The starting design is an antibody Fv that sits against the GIY-YIG domain of UvrABC system protein C from Rickettsia conorii. Every complex here is a predicted structure, and every effect on binding is computed from it rather than measured.

Starting design: VH: QVQLQESGPGLVKPSQTLSLTCSFSGFSFDTGIFGVGWIRQPSGKGLEWLAHITGDDKKSYNPSLKSRLTISKDTSKNQVSLKITSVTAADTAVYFCAHLSPAPHILTYWGQGTLVTVSS VL: DIQMTQSTSSLSASVGDRVTITCRASQSIDDYLNWYQQKPGKAVKLLIYYTSFLQSGVPSRFSGSGSGTDYTLTISSLQQEDFATYFCQQGRSTPLTFGQGTKLEIK

Target: ERSGVYRMFDVNKQVLYVGKAKNLKKRLTNYIKSNLDNKTLRMIANTCFLEYSITNSEVEALLLEAQLIKKFQPKFNI

The predicted pose of the binder on its target:
């Protein structure tokens, strides 16, 4: 997978979390393999949709992530 | 809203193949980490997990039934299918499909179930 | 394979009672334990996931606890609508397995 930004949505298509990854498949696999803290477990349990946007660089991914966090104020982002 | 609906033949004769379809909406299936599973319940009895498939086509089967089970998906139709070969009266049950969240394996939303009776 | 045992097949209780339903795994399941409610004529409903987290829309009178091999579902003040059969399920590994169920009857 390529670098990009992903969004997790609940059943009502409300944005729960915005994240970035250099490798989206590896990032998503980490959500299901490792010891997860309680916040992450609740986030995954509430997630019904996942969408991602591929970016041309890690810098572009970082900027897009920040923009989307500001826009959506997701429940599970700090 | 998340919806899952099972459809099946209602009545199947012994030794035939039982085919079930789960049609669903309201969740992403093509992203690879979520799945759809099949669970059955004989009348007045407990729940038995049969199989599940994730959007990346990873399949898992109950080993006690694995030689008779085939799970498949059609992502464009939002459908998951289960076939059970060589059925007997022991396969008479209500069959459910359910949304699977991967961590832990959580069956978060269930269909209403469809009764399948195996009878001569 | 991990076997799940609910030692009590049925319970009777009155509205307002505190009810506890137990579930035991044949080996440690690392808190990967889910609870479901089944009412006649209705879809099966997830109540509790990962031992203690309440599913959205489930009343706060439901709670879960436990660790290792021993897990419990508690209803703090039983309501008439809580008449149902309750199943535990381990999510630690495939094959996914369920307890036999505990039928809760309301007096």

Binder residues carry H: or L: for the heavy or light chain, each numbered sequentially; target residues have no prefix. In CDR-H1, H:Ser28 hydrogen-bonds to the backbone of strand residues Cys48 and Leu50, while H:Ile33 rests on helical Leu28. CDR-H3 reaches Ile32 and Ile44, and L:Tyr49, L:Tyr50 and L:Phe53 cover the helical surface from Asn38 to Ala45. Each candidate is made from, and compared with, the best design so far: the template.

Q: Would H:glycine 32 to leucine, H:lysine 58 to glutamate and H:isoleucine 106 to methionine be a step backward for this binder?

A: No, a predicted step forward, and this becomes the template. Where glycine had no steady partner, H:Leu32 meets Leu24, Leu28 and Leu50. H:Met106 settles on Ala45, which isoleucine only grazed, and H:Glu58 brushes the oppositely charged Lys25. Covering more nonpolar surface plausibly helps, but no single change can take the credit.

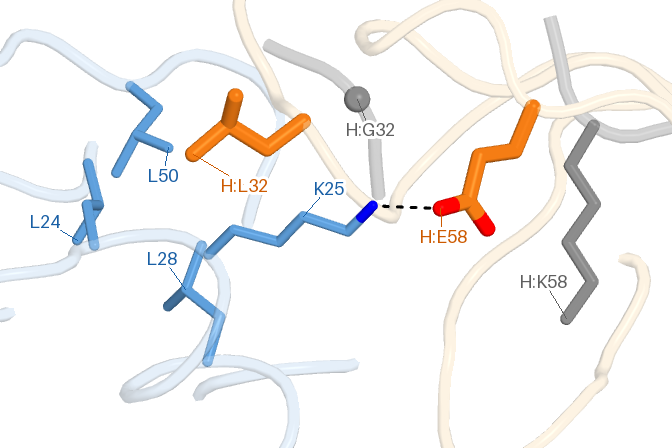
H:Glycine 32 to leucine and H:lysine 58 to glutamate, with old side chains gray, new ones orange, and target Leu24, Lys25, Leu28 and Leu50 blue. Throughout, dashed lines are the polar contacts of just the one model drawn; the description keeps to bonds found in a majority of the models.

Q: True or false: H:threonine 31 to aspartate, H:isoleucine 33 to methionine and H:glutamate 58 to aspartate alter predicted binding very little.

A: False; modelled binding deteriorates sharply. In the template, H:Thr31 lies on Phe49 and H:Ile33 on Leu28. The candidate cannot be placed reliably, so its contacts are unknown. A charge beside those nonpolar residues may be costly.

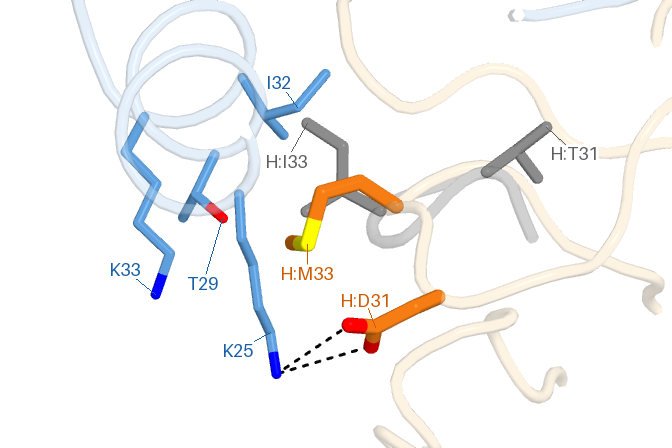
H:Threonine 31 to aspartate and H:isoleucine 33 to methionine, the old binder overlaid on the new pose, with target Lys25, Thr29, Ile32 and Lys33.

Q: Is predicted binding lost with H:serine 28 to isoleucine, H:threonine 31 to phenylalanine and L:phenylalanine 53 to tyrosine?

A: Yes, it is computed to decline steeply, and no trustworthy pose emerges. The template has two small side chains against Phe49, and L:Phe53 against Asn38 and Leu41. Extra bulk might crowd the strand, though the light-chain change could also contribute.

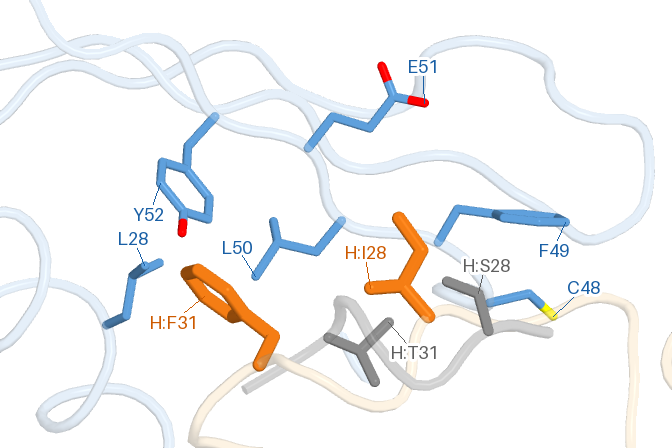
H:Serine 28 to isoleucine and H:threonine 31 to phenylalanine, with target Leu28 and Cys48 through Tyr52.

Q: Would H:valine 36 to isoleucine, H:leucine 100 to methionine and L:aspartate 31 to asparagine set the binder back?

A: Yes, predicted binding worsens. None of these positions steadily touches the target, before or after. Yet H:Ser28 loses its backbone bond to Cys48 and its contact with Phe49, suggesting an indirect shift in the loops that new contacts elsewhere do not repay.

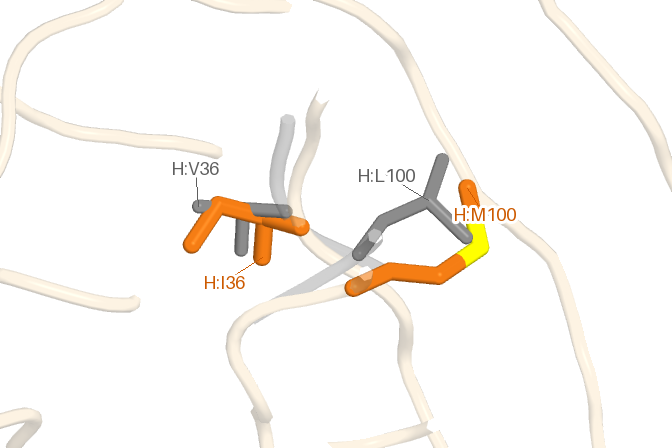
H:Valine 36 to isoleucine and H:leucine 100 to methionine, with no target residue near enough to draw.

Q: True or false: H:valine 36 to isoleucine, H:proline 104 to leucine and L:tyrosine 32 to lysine make little difference.

A: False; predicted binding improves, and all three enter the template. Proline had no lasting contact, whereas H:Leu104 in CDR-H3 lies against Leu41 and Ala45, a nonpolar helical patch suited to leucine. H:Ser28 also regains a bond to the Leu50 backbone that the first candidate lost. H:Ile36 still has no partner and L:Lys32 only skims Ser34, so the leucine seems the likeliest contributor.

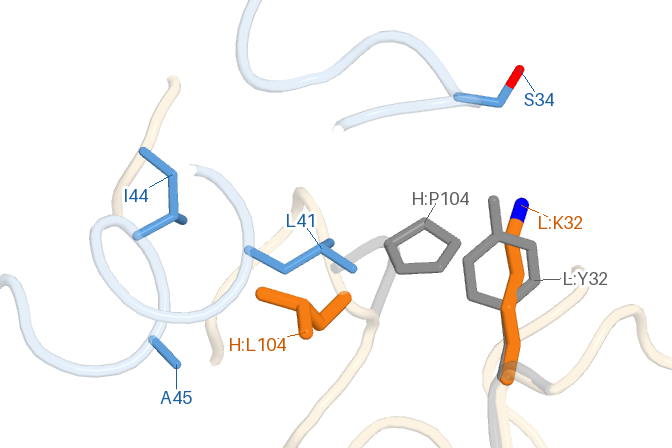
H:Proline 104 to leucine and L:tyrosine 32 to lysine, the old binder overlaid on the new pose, with target Ser34, Leu41, Ile44 and Ala45.

Q: Is modelled binding lost with H:leucine 32 to glycine, H:isoleucine 36 to valine and H:methionine 106 to isoleucine?

A: No, it is predicted to be roughly preserved, and the template stays. By now H:Leu32 covers Lys25, Leu28, Thr29 and Ile32. Glycine merely grazes Ile32, and H:Ile106 scarcely reaches Ala45. The contacts do not explain why giving up this packing costs so little.

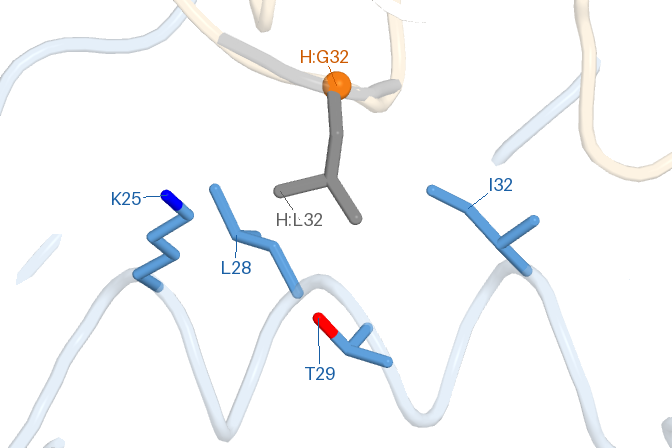
H:Leucine 32 to glycine, with target Lys25, Leu28, Thr29 and Ile32.

Q: Would H:leucine 32 to glycine, H:leucine 104 to proline and H:methionine 106 to isoleucine be a step backward?

A: Yes, computed binding worsens greatly. Two changes repeat the previous candidate and again thin the packing. This time H:Ile36 stays, while proline gives up the hold on Leu41 and Ala45. The comparison points to H:Leu104 as important, at least when those other two side chains are reverted.

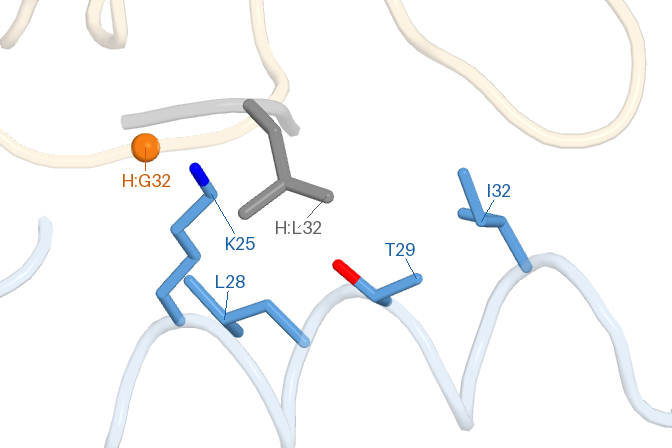
H:Leucine 32 to glycine, beside target Lys25, Leu28, Thr29 and Ile32.

Q: True or false: H:serine 28 to valine, H:alanine 103 to valine and L:tyrosine 50 to tryptophan leave predicted binding much as it is.

A: False; it is expected to deteriorate badly. H:Val28 keeps the backbone pairing with Cys48 but, lacking a hydroxyl, loses the bond to Leu50. H:Val103 adds Tyr31 and Ile44 to its Ile32 contact, while neighbouring H:Leu104 comes off Leu41. L:Trp50 meets Leu41 as tyrosine did. Added bulk may displace the useful leucine, but the causes cannot be separated.

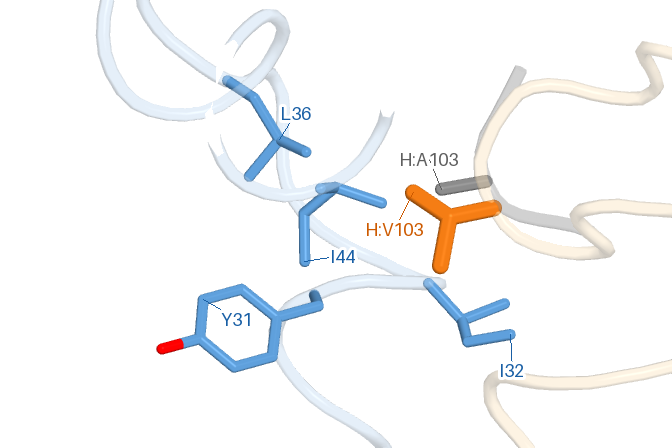
H:Alanine 103 to valine, with target Tyr31, Ile32, Leu36 and Ile44.

Q: Is predicted binding lost with H:glycine 35 to alanine, H:leucine 107 to phenylalanine and L:lysine 32 to tyrosine?

A: No, the model shows a gain, and this becomes the template. Neither heavy-chain position has a steady target contact in either form, and L:Tyr32 skims Ser34 just as lysine did. The contacts offer no explanation; better internal support for the loops is one possibility.

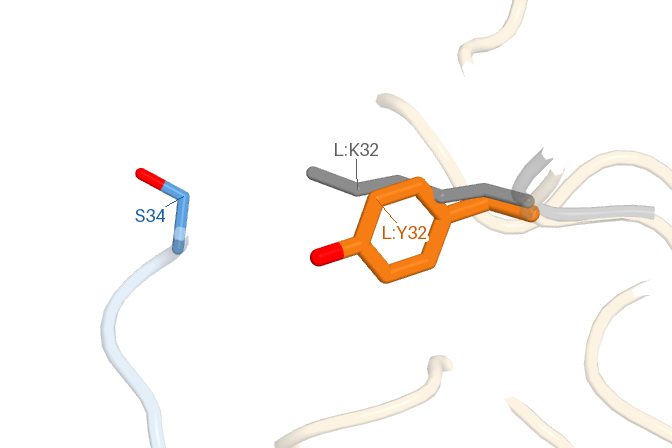
L:Lysine 32 to tyrosine, with target Ser34.

Q: Would H:threonine 31 to valine, H:isoleucine 33 to asparagine and L:phenylalanine 53 to threonine move this binder backward?

A: Yes, predicted binding worsens severely, leaving no dependable pose. In the template, both heavy-chain residues lean on Leu28, and L:Phe53 spans Asn38 and Arg42. Polar asparagine is probably a poor partner for leucine, and threonine lacks the reach of a ring.

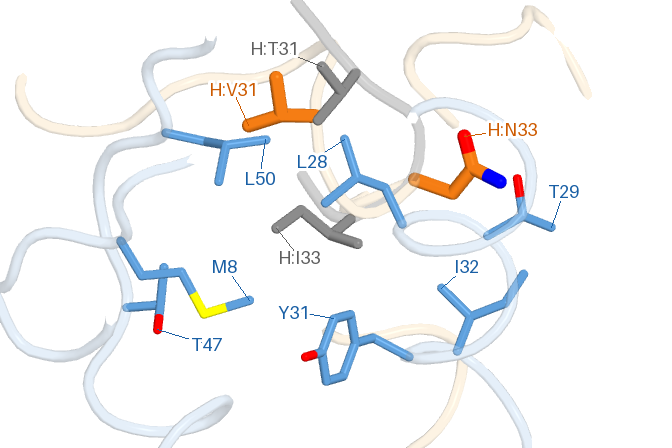
H:Isoleucine 33 to asparagine and H:threonine 31 to valine, with target residues including Leu28, Ile32 and Leu50.

Q: True or false: H:leucine 32 to glutamine, H:serine 101 to tyrosine and H:alanine 103 to methionine have very little effect.

A: False; computed binding deteriorates. H:Gln32 keeps much of leucine's packing and hydrogen-bonds to Thr29 and the Lys25 backbone. Where serine grazed Ile44, H:Tyr101 presses against it and bonds to the backbones of Ala45 and Thr47. H:Met103 trades Ile32 for Leu36, Leu41 and Ile44. However, H:Leu104 leaves Ala45 and H:Tyr109 leaves Cys48. Polar groups must shed water to pair up, so the new bonds may not offset those losses.

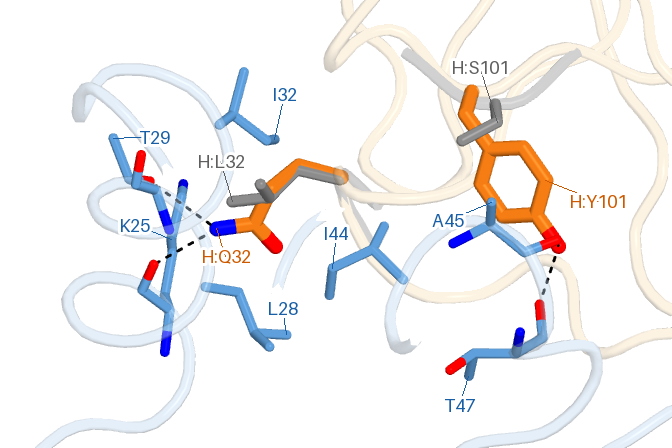
H:Leucine 32 to glutamine and H:serine 101 to tyrosine, with target residues including Lys25, Thr29, Ile44, Ala45 and Thr47.

Q: Does modelled binding suffer with H:leucine 32 to glycine, H:proline 102 to glycine and L:phenylalanine 53 to glycine?

A: Yes, a large decline is predicted. H:Gly32 and H:Gly102 only brush Ile32, as the proline did, and L:Gly53 keeps just a faint touch on Arg42. Since losing H:Leu32 was tolerated once, the missing ring or a looser CDR-H3 is the stronger suspect.

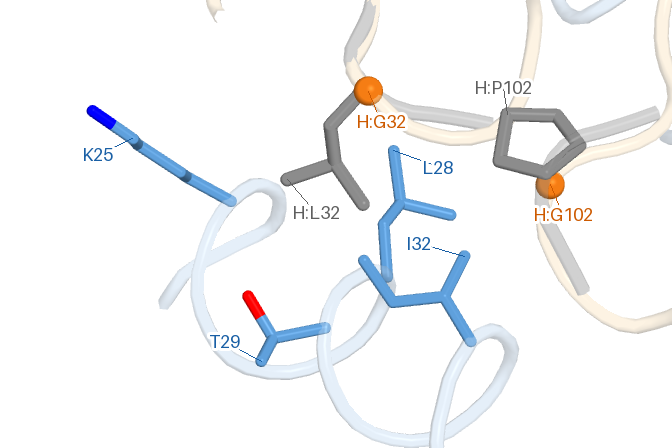
H:Leucine 32 to glycine and H:proline 102 to glycine, with target Lys25, Leu28, Thr29 and Ile32.

Q: Would H:leucine 32 to serine, H:serine 101 to valine and L:aspartate 31 to lysine be a step backward?

A: No, the prediction is more like standing still, so the template is kept. H:Ser32 only skims the helix that leucine covered, H:Val101 makes firmer contact with Ile44, and L:Lys31, like aspartate, finds no steady partner. Nonpolar packing gained in one place may balance that lost in another.

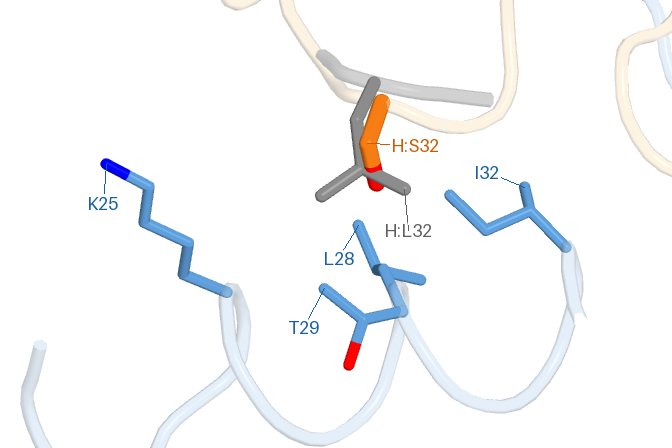
H:Leucine 32 to serine, with target Lys25, Leu28, Thr29 and Ile32.

Q: True or false: H:leucine 32 to glycine, L:tyrosine 32 to asparagine and L:phenylalanine 53 to glycine hardly move predicted binding.

A: False; it falls sharply in the model. H:Gly32 again only grazes Ile32, and the light-chain positions let go of Ser34, Asn38 and Arg42. H:Pro102 is intact this time, which strengthens the case for L:Phe53 without isolating it.

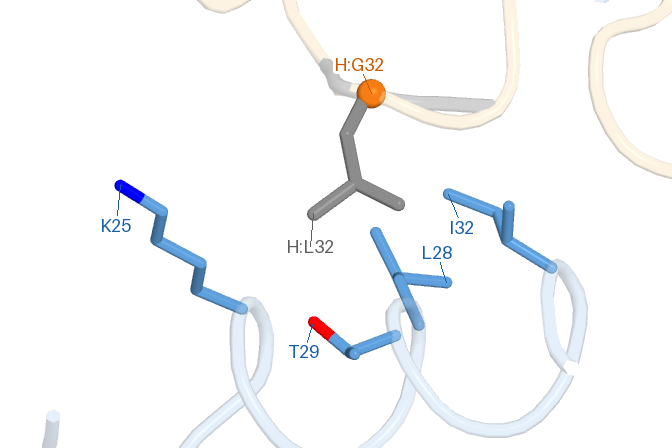
H:Leucine 32 to glycine, shown with target Lys25, Leu28, Thr29 and Ile32.

The best design is the ninth candidate, with a confidently modelled interface and far better predicted binding than the start. It carries H:Leu32, H:Ala35, H:Ile36, H:Glu58, H:Leu104, H:Met106 and H:Phe107, with the original light chain.

Final design: VH: QVQLQESGPGLVKPSQTLSLTCSFSGFSFDTLIFAIGWIRQPSGKGLEWLAHITGDDEKSYNPSLKSRLTISKDTSKNQVSLKITSVTAADTAVYFCAHLSPALHMFTYWGQGTLVTVSS VL: DIQMTQSTSSLSASVGDRVTITCRASQSIDDYLNWYQQKPGKAVKLLIYYTSFLQSGVPSRFSGSGSGTDYTLTISSLQQEDFATYFCQQGRSTPLTFGQGTKLEIK

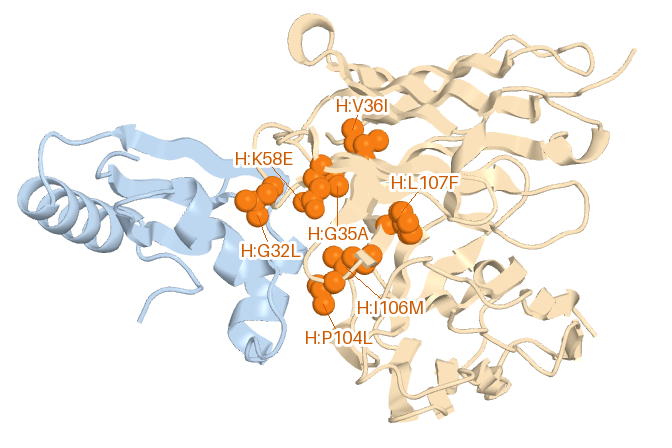
The final complex, target pale blue and binder pale orange, with side chains that differ from the start as orange spheres.

What does this target want? Changes came in groups, so each preference is an inference. The predictions favor a small, hydrogen-bonding H:Ser28 along the Cys48 to Leu50 strand, flanked by aromatic H:Phe27 and H:Phe34, with H:Thr31 and nonpolar H:Ile33 on Leu28. They favor aliphatic H:Leu104 on Leu41 and Ala45, a small H:Ala103 beside it, and the L:Phe53 ring over Asn38 and Arg42. H:Leu32 and H:Met106 fit well but appear more negotiable.

They argue against replacing H:Ser28, H:Thr31, H:Ile33 or L:Phe53, since every candidate that does so fares far worse, and against enlarging H:Ala103. Extra contacts seem a poor trade when they pull H:Leu104 off its helical patch.